The target is a bacterial protein containing a glyoxalase/fosfomycin resistance/dioxygenase domain. Its binding site combines an acidic helical stretch with neighbouring loops and strands.

Target sequence: MRVLQQAIRIYTERNQWETAIQFYEVLLGVQCERRVHIAETNVEAAKVGGVLILAADQEILDELRLVNAVYYVDSLDESFSWLKTKGAEILHEPQTVTGGRNLTARHPDGLVVEYFEPAKKKENA

The binder is an antibody Fv, and its ranked series of variants starts from: VH: QVQLQESGPGLVKPSQTLSLTCSFSGFSLLQILQAVGWIRQPSGKGLEWLAYIRYDGRERYNPSLKSRLTISKDTSKNQVSLKITSVTAADTAVYFCARRYSKKFDYWGQGTLVTVSS VL: DIQMTQSTSSLSASVGDRVTITCRASQRISNNFAWYQQKPGKAVKLLIYYANNLQSGVPSRFSGSGSGTDYTLTISSLQQEDFATYFCQQYKSHSYTFGQGTKLEIK

Co-folded model of the target and the binder:
């Protein structure tokens, strides 16, 4: 099990999403890597370096805001097993999502993290 | 496999309190974006949303009925309860519980009939 | 409250027909909109969410369209199992409301 990359999750209203992307592009000196529409929750997601910028309706933002970070991992199943042995609370178990698989856990210290395993074929595109 | 099942009294007298319980499996109200809601359907009529309770404990009620409704959860039992006070014949309906995920009701129970007899 | 109107309460059709069911909201709902199917003795089934997204496990003959206040469910080739009552719902506001339903019957 290895954490390959980390990102801080930023929550915005829809009309502020592009503004937030541009802010972090300038601040971090990088271009947005990808924009993804997540149909199940009607969420727009944009990755800019170490930041994942999410836009959604206010009610969805309020529900998701407890999730602080995303960890990109090489094996979600190993991460799941390890987290359970370390006293993390699993907020949802491994599931298929756009671009791969994920789970969400609350660490023993209270940090809430999405663990994401990219689909190898999709992530290399 | 998300499953929900309603249980209720079948028959309630006017002016009494109607109590309903939803037992569910295949998800937990500790999981993000999860909620359980109640919807009712009078015979031959449409659907009326009553309430839902979210994973974080936040409650939402139909404004026209809010003064008579109480929703609560017991996360350790995977149960959600609804109480409706001061019932009348207008409260006779089939009562459904359903999972609310990201604002939509994606899994429903079979429903339980409650009759308010005069 | 946002009122949802299904102007047609009952619709007759034959297997193989293309069927269209409509729903109108009393104000703009920004595609915060779902279609449900109800059959006697069975659990209600979500078909379409956010106006035009097909729920997992729902046959591709079902589709949703519309925006603003006017929304449409289309069944491209009606099957025997599609005879049911169809309800629309808005979830723009936290006061969720449903249409009165459209019963689809065998001709």
């Amino acid at each position: 099990m290895r954490v390959l990359q980390q990102a801080i999750r930023i929550y915005t209203e829809r009309n502020q999403w592009e503004t937030a992307i541009q802010f972090y592009e300038v601040l971090l000196g990088v271009q947005c890597e990808r924009r993804v529409h997540i149909a199940e929750t009607n969420v727009e997601a944009a990755k800019v370096g170490g930041v994942l910028i999410l836009a959604a309706d206010q009610e969805i933002l309020d529900e998701l805001r407890l999730v602080n970070a995303v960890y990109y991992v090489d094996s979600l199943d190993e991460s799941f097993s390890w987290l359970k042995t370390k006293g993390a609370e699993i907020l949802h178990e491994p599931q298929t999502v756009t671009g791969g698989r994920n789970l969400t856990a609350r660490h023993p210290d209270g940090l809430v993290v999405e663990y994401f395993e990219p689909a190898k074929k999709k992530e290399n595109a | 496999q998300v499953q929900l099942q309603e249980s209720g009294p079948g028959l309630v007298k006017p002016s009494q309190t109607l109590s309903l319980t939803c037992s569910f499996s295949g998800f937990s109200l500790l999981q993000i974006l999860q909620a359980v809601g109640w919807i009712r359907q009078p015979s031959g009529k449409g659907l009326e949303w009553l309430a839902y309770i979210r994973y974080d404990g936040r409650e939402r009620y139909n404004p026209s009925l809010k003064s008579r409704l109480t929703i609560s959860k017991d996360t350790s039992k995977n149960q959600v309860s609804l109480k409706i006070t001061s019932v009348t014949a207008a409260d006779t309906a089939v009562y459904f519980c359903a999972r609310r995920y990201s604002k939509k009701f994606d899994y429903w129970g079979q429903g339980t009939l409650v009759t308010v007899s005069s | 409250d946002i009122q949802m109107t299904q102007s047609t309460s009952s619709l007759s059709a034959s297997v193989g027909d293309r069927v269209t069911i409509t729903c109108r909201a009393s104000q703009r709902i920004s595609n915060n909109f779902a279609w449900y199917q109800q059959k006697p003795g069975k659990a209600v089934k979500l078909l379409i969410y956010y106006a035009n997204n097909l729920q997992s496990g729902v046959p591709s003959r079902f589709s949703g369209s519309g925006s603003g206040t006017d929304y449409t469910l289309t069944i491209s080739s009606l099957q025997q199992e599609d005879f049911a009552t169809y309800f629309c719902q808005q979830y723009k506001s936290h006061s969720y409301t449903f249409g009165q339903g459209t019963k689809l019957e065998i001709k």

Numbering runs sequentially along each chain. All structures and changes in binding described here are computed predictions, not laboratory observations.

At the start, the heavy-chain loops cover the target from D57 to L66 and reach its E40, T41, L91 and H92, while the light chain rests against target E40 to N42. Each round modifies the incumbent, the best design so far.

What does heavy-chain Y55F do? This CDR-H2 tyrosine hydrogen-bonds to the backbone of target E63 and lies against target L66. The variant comes out ahead in the prediction and becomes the incumbent. Phenylalanine gives up the hydrogen bond but contacts both residues, which suggests that the hydroxyl does not repay the cost of shedding its water.

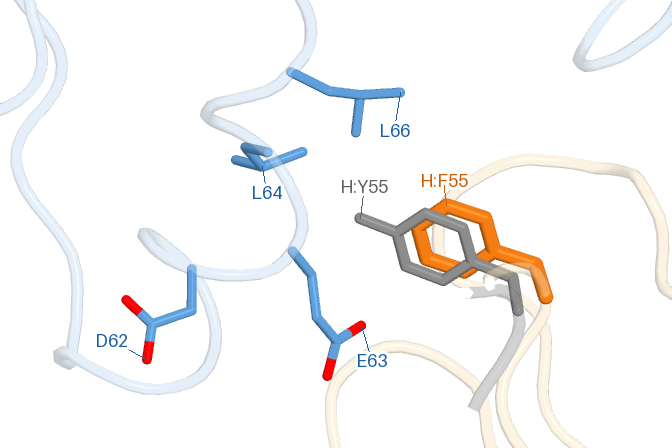
Heavy-chain Y55F is shown with the old side chain in gray, the new one in orange, and target D62, E63, L64 and L66 in blue. Throughout, dashed lines are the polar contacts of just the one model drawn; the text goes by what most predictions agree on, which may be fewer bonds.

How do heavy-chain L30V and K103Y fare together? L30 grazes target L91, while K103 forms a salt bridge with target D57 and lies along E59 and I60. The pair is predicted to be very harmful and is dropped. No reliable binding arrangement emerges. Losing a positive charge beside an acidic surface is a plausible cause, though neither substitution is tested alone.

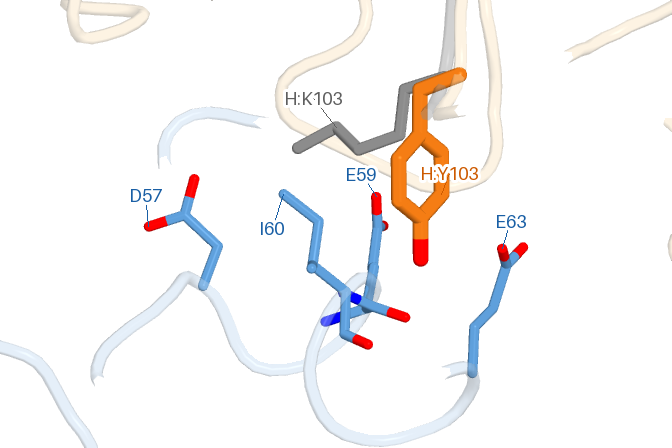
Heavy-chain K103Y is shown with target D57, E59, I60 and E63.

What about heavy-chain K104D with light-chain Y50H? The lysine hydrogen-bonds to the backbone of target E40, and the tyrosine covers target T41 and N42. This variant falls far behind in the prediction and cannot be placed confidently on the target. Aspartate may repel E40, and the smaller histidine may cover its patch less well.

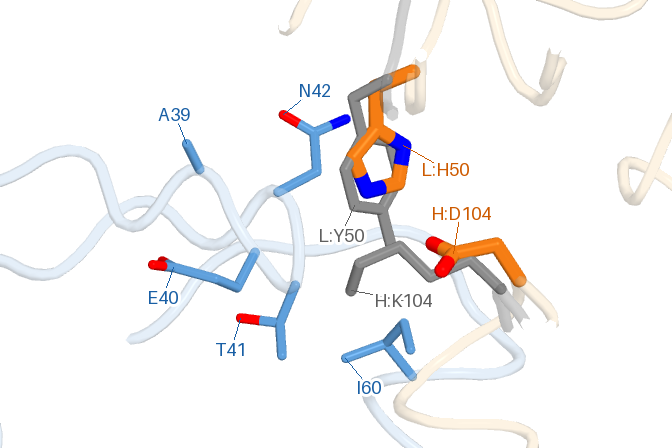
Light-chain Y50H and heavy-chain K104D appear with target A39 to N42 and I60.

What follows from light-chain N32K, at a CDR-L1 asparagine that only brushes target D57? The substitution is predicted to be strongly harmful, leaving the geometry of the complex uncertain. Lysine near aspartate looks attractive, and the contacts do not explain the result. Crowding beside heavy-chain K103, which already pairs with D57, is one possibility.

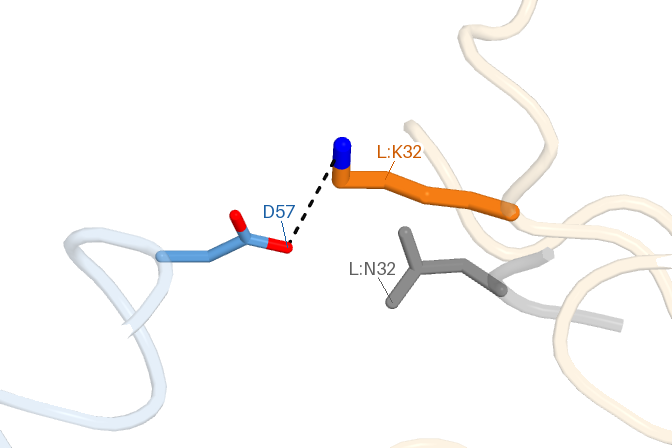
Light-chain N32K is drawn with target D57.

How does heavy-chain L30K combine with light-chain S95P? The leucine skims target L91, and the CDR-L3 serine has no lasting target contact. The combination is predicted to be helpful, and both substitutions are carried forward. K30 still only skims L91 and P95 makes no steady contact, but light-chain Y96 gains a hydrogen bond to target E59. Proline may steady its loop, or lysine may suit the acidic surroundings; their effects cannot be separated.

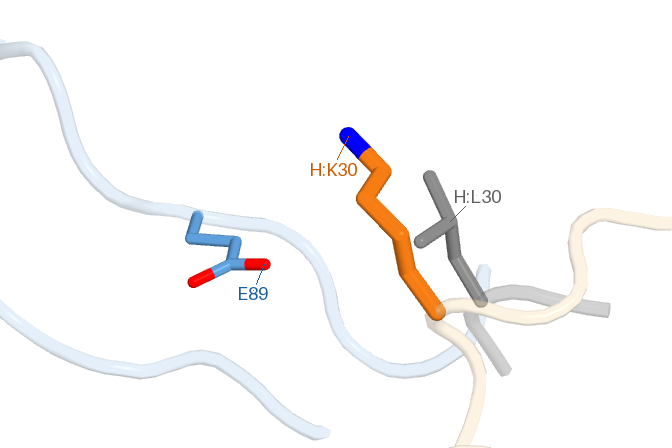
Heavy-chain L30K is drawn with target E89.

What if light-chain N32H replaces the asparagine at the edge of target D57? The variant comes out behind in the prediction. Histidine hydrogen-bonds to D57 and heavy-chain R54 gains a salt bridge with target E63, but light-chain Y96 loses its bond to target E59. A new local bond may thus come at a cost elsewhere.

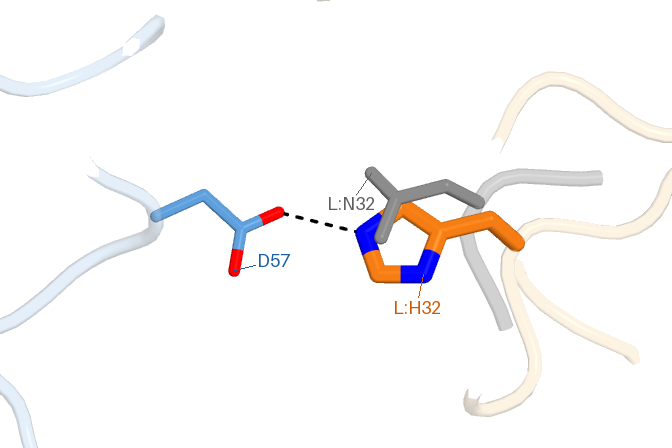
Light-chain N32H is shown beside target D57.

What is the effect of heavy-chain K104A, at the lysine that bonds to the backbone of target E40? It is predicted to be harmful, so the incumbent stays. Alanine keeps no steady contact with the target, and the lost hydrogen bond or positive charge probably accounts for the cost.

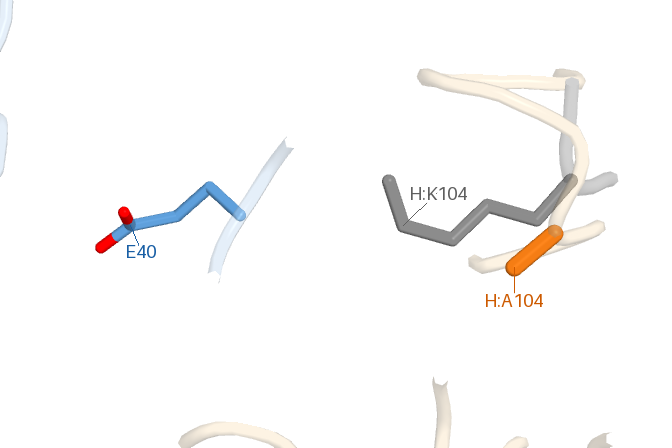
Heavy-chain K104A is shown beside target E40.

How does heavy-chain R54K compare? In the incumbent, this arginine forms a salt bridge with target D62 and leans on E63. The swap is predicted to be harmless, ranking about level, and is not adopted. Lysine still leans on E63 and moves the salt bridge there, while heavy-chain K103 loses contact with target E59. Either positive side chain seems able to find an acidic partner here.

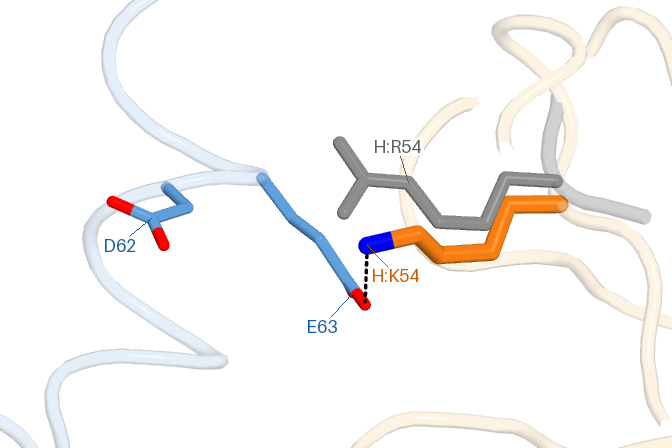
Heavy-chain R54K appears with target D62 and E63.

What happens with heavy-chain F55Y and light-chain N32G? The phenylalanine rests on target E63 and L66, and the asparagine lightly touches target D57. The pair comes out behind in the prediction. Tyrosine recovers its bond to the E63 backbone and stays against L66, while glycine has no stable contact. This agrees with the earlier preference for phenylalanine, although glycine may also loosen its loop.

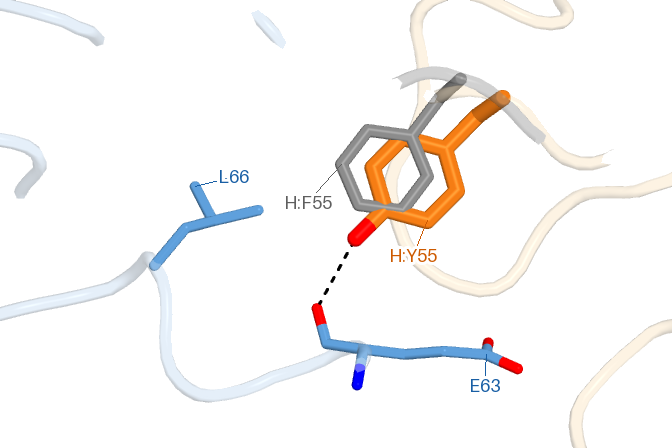
Heavy-chain F55Y appears with target E63 and L66.

Where do heavy-chain S102A and K104A land together? The serine sits against target T41, and the lysine bonds to the backbone of target E40. The variant comes out about even in the prediction, and the incumbent remains. A102 keeps the T41 contact, while A104 loses its hold. Since K104A alone falls behind, S102A appears to compensate, perhaps because a nonpolar side chain better suits threonine's methyl group.

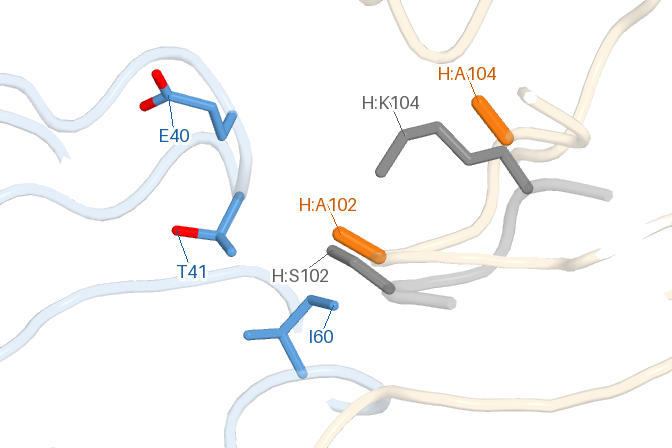
Heavy-chain S102A and K104A are drawn with target E40, T41 and I60.

What comes of heavy-chain R54Y with light-chain N32H? The arginine pairs with target D62 and touches E63, and the asparagine grazes target D57. Together the substitutions are predicted to be very harmful, and no dependable complex is obtained. N32H alone costs less, which points to an added penalty from replacing a positive charge with a bulky neutral ring.

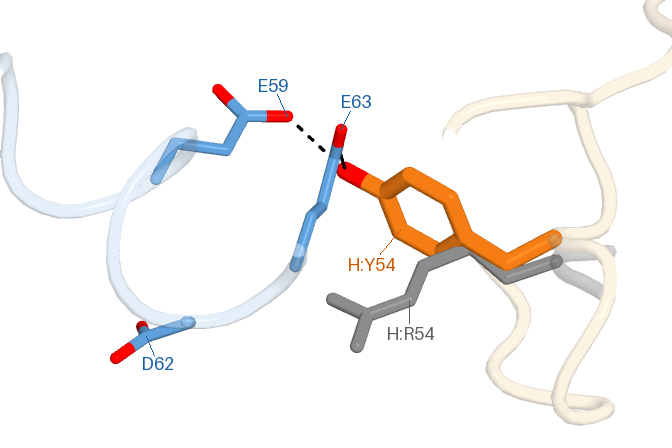
Heavy-chain R54Y is drawn with target E59, D62 and E63.

How do heavy-chain I32L and L33F perform in CDR-H1? I32 contacts target L66, and L33 nestles among target I60, E63 and L64. The variant comes out behind in the prediction. L32 keeps L66, adds target L91 and T104, and makes a backbone-to-backbone hydrogen bond with L91. However, F33 loses I60, and heavy-chain R54 and F55 no longer pack against E63. The larger ring may displace the binder from the helix, though either substitution could be responsible.

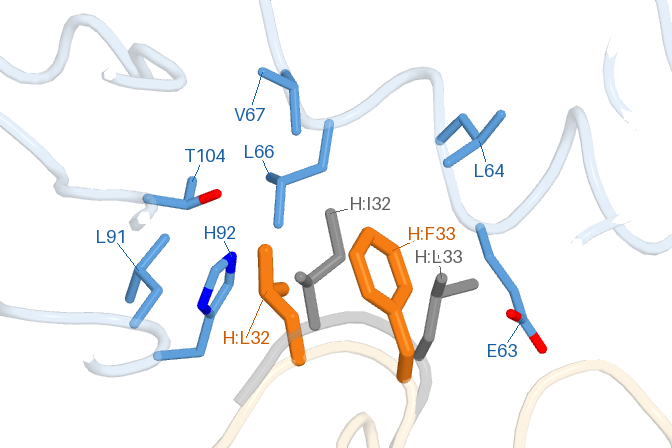
Heavy-chain I32L and L33F are shown with target E63, L64, L66, V67, L91, H92 and T104.

What do light-chain N32H and Y50L do together? The asparagine brushes target D57, and the tyrosine lies over target T41 and N42. This pair lands far behind in the prediction, with no trustworthy placement. The drop exceeds that of N32H alone, suggesting that leucine is a poor substitute for tyrosine's broad ring.

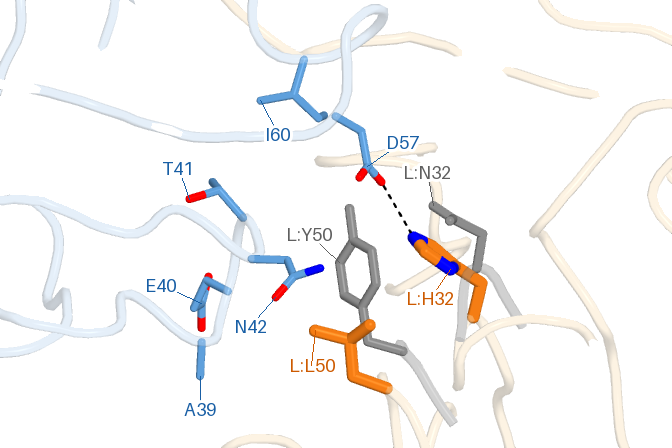
Light-chain Y50L and N32H are shown with target A39 to N42, D57 and I60.

What about heavy-chain S102Y with light-chain Y49R? The serine touches target T41, and the framework tyrosine rests on target E40. The combination is predicted to be severely harmful, and its position on the target is unresolved. Tyrosine may be too large at position 102, or arginine may lose useful ring packing despite its complementary charge.

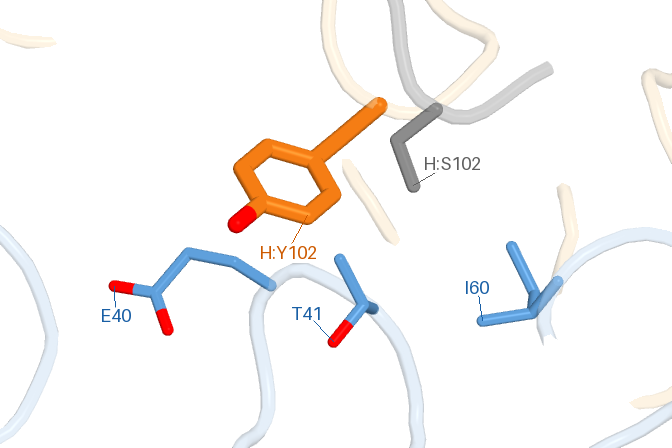
Heavy-chain S102Y appears with target E40, T41 and I60.

How do heavy-chain I32V and S102A fare? The isoleucine lies against target L66, and the serine against target T41. The variant comes out far ahead in the prediction and becomes the incumbent. V32 touches target L66 and V67, and A102 keeps T41. Heavy-chain S28 now hydrogen-bonds to the backbone of target L91 and contacts H92, while heavy-chain K30 forms a salt bridge with target E89. The smaller valine may let CDR-H1 settle against the target's strand, but alanine's apparent benefit earlier suggests that both could contribute.

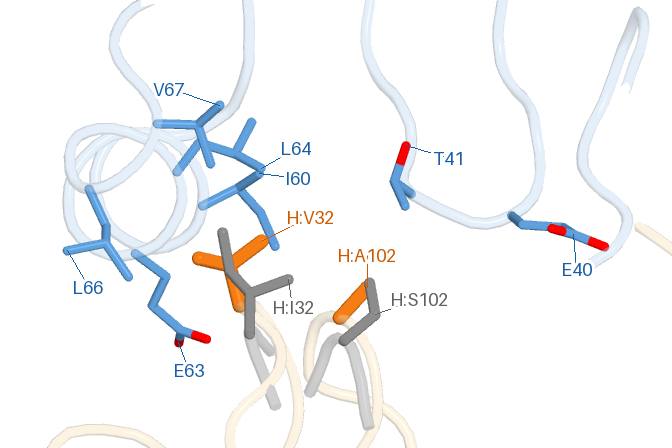
Heavy-chain I32V and S102A appear with target E40, T41, I60, E63, L64, L66 and V67.

This variant is the best overall, far ahead of the start in the prediction. It carries heavy-chain L30K, I32V, Y55F and S102A, plus light-chain S95P.

Its sequence is: VH: QVQLQESGPGLVKPSQTLSLTCSFSGFSLKQVLQAVGWIRQPSGKGLEWLAYIRFDGRERYNPSLKSRLTISKDTSKNQVSLKITSVTAADTAVYFCARRYAKKFDYWGQGTLVTVSS VL: DIQMTQSTSSLSASVGDRVTITCRASQRISNNFAWYQQKPGKAVKLLIYYANNLQSGVPSRFSGSGSGTDYTLTISSLQQEDFATYFCQQYKSHPYTFGQGTKLEIK

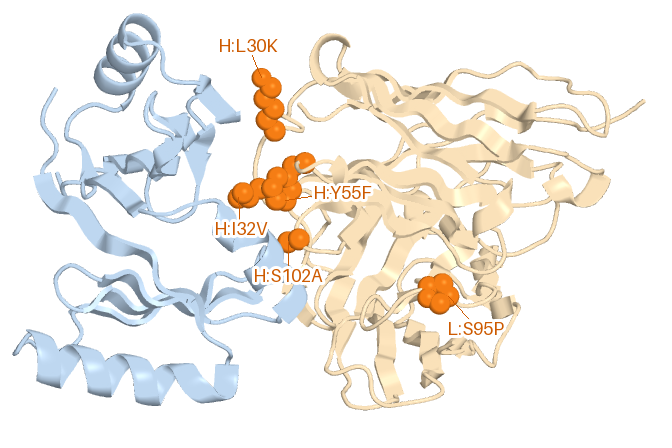
The whole final complex shows the target in pale blue, the binder in pale orange, and the side chains that differ from the start as orange spheres.

Against this target, the predictions favor positive charges around a closely fitted nonpolar centre. On the heavy chain, K103 pairs with target D57, R100 with target E59 and E63, R54 and R58 with target D62, and K30 with target E89. Lysine serves about as well at position 54, and K104 holds the backbone of target E40.

For packing, the predictions favor heavy-chain valine at 32, leucine at 33 and phenylalanine at 55 against the target's I60 to V67 stretch. Heavy-chain alanine at 102 and the light-chain tyrosines at 49 and 50 cover target E40 to N42.

They disfavor removing the heavy-chain positive charges at 54, 103 or 104, placing large rings at heavy-chain 33 or 102, and replacing light-chain N32, Y49 or Y50. Several of these preferences rest on paired substitutions, so they are less certain than those for heavy-chain F55 and K104 and light-chain N32, which single substitutions support.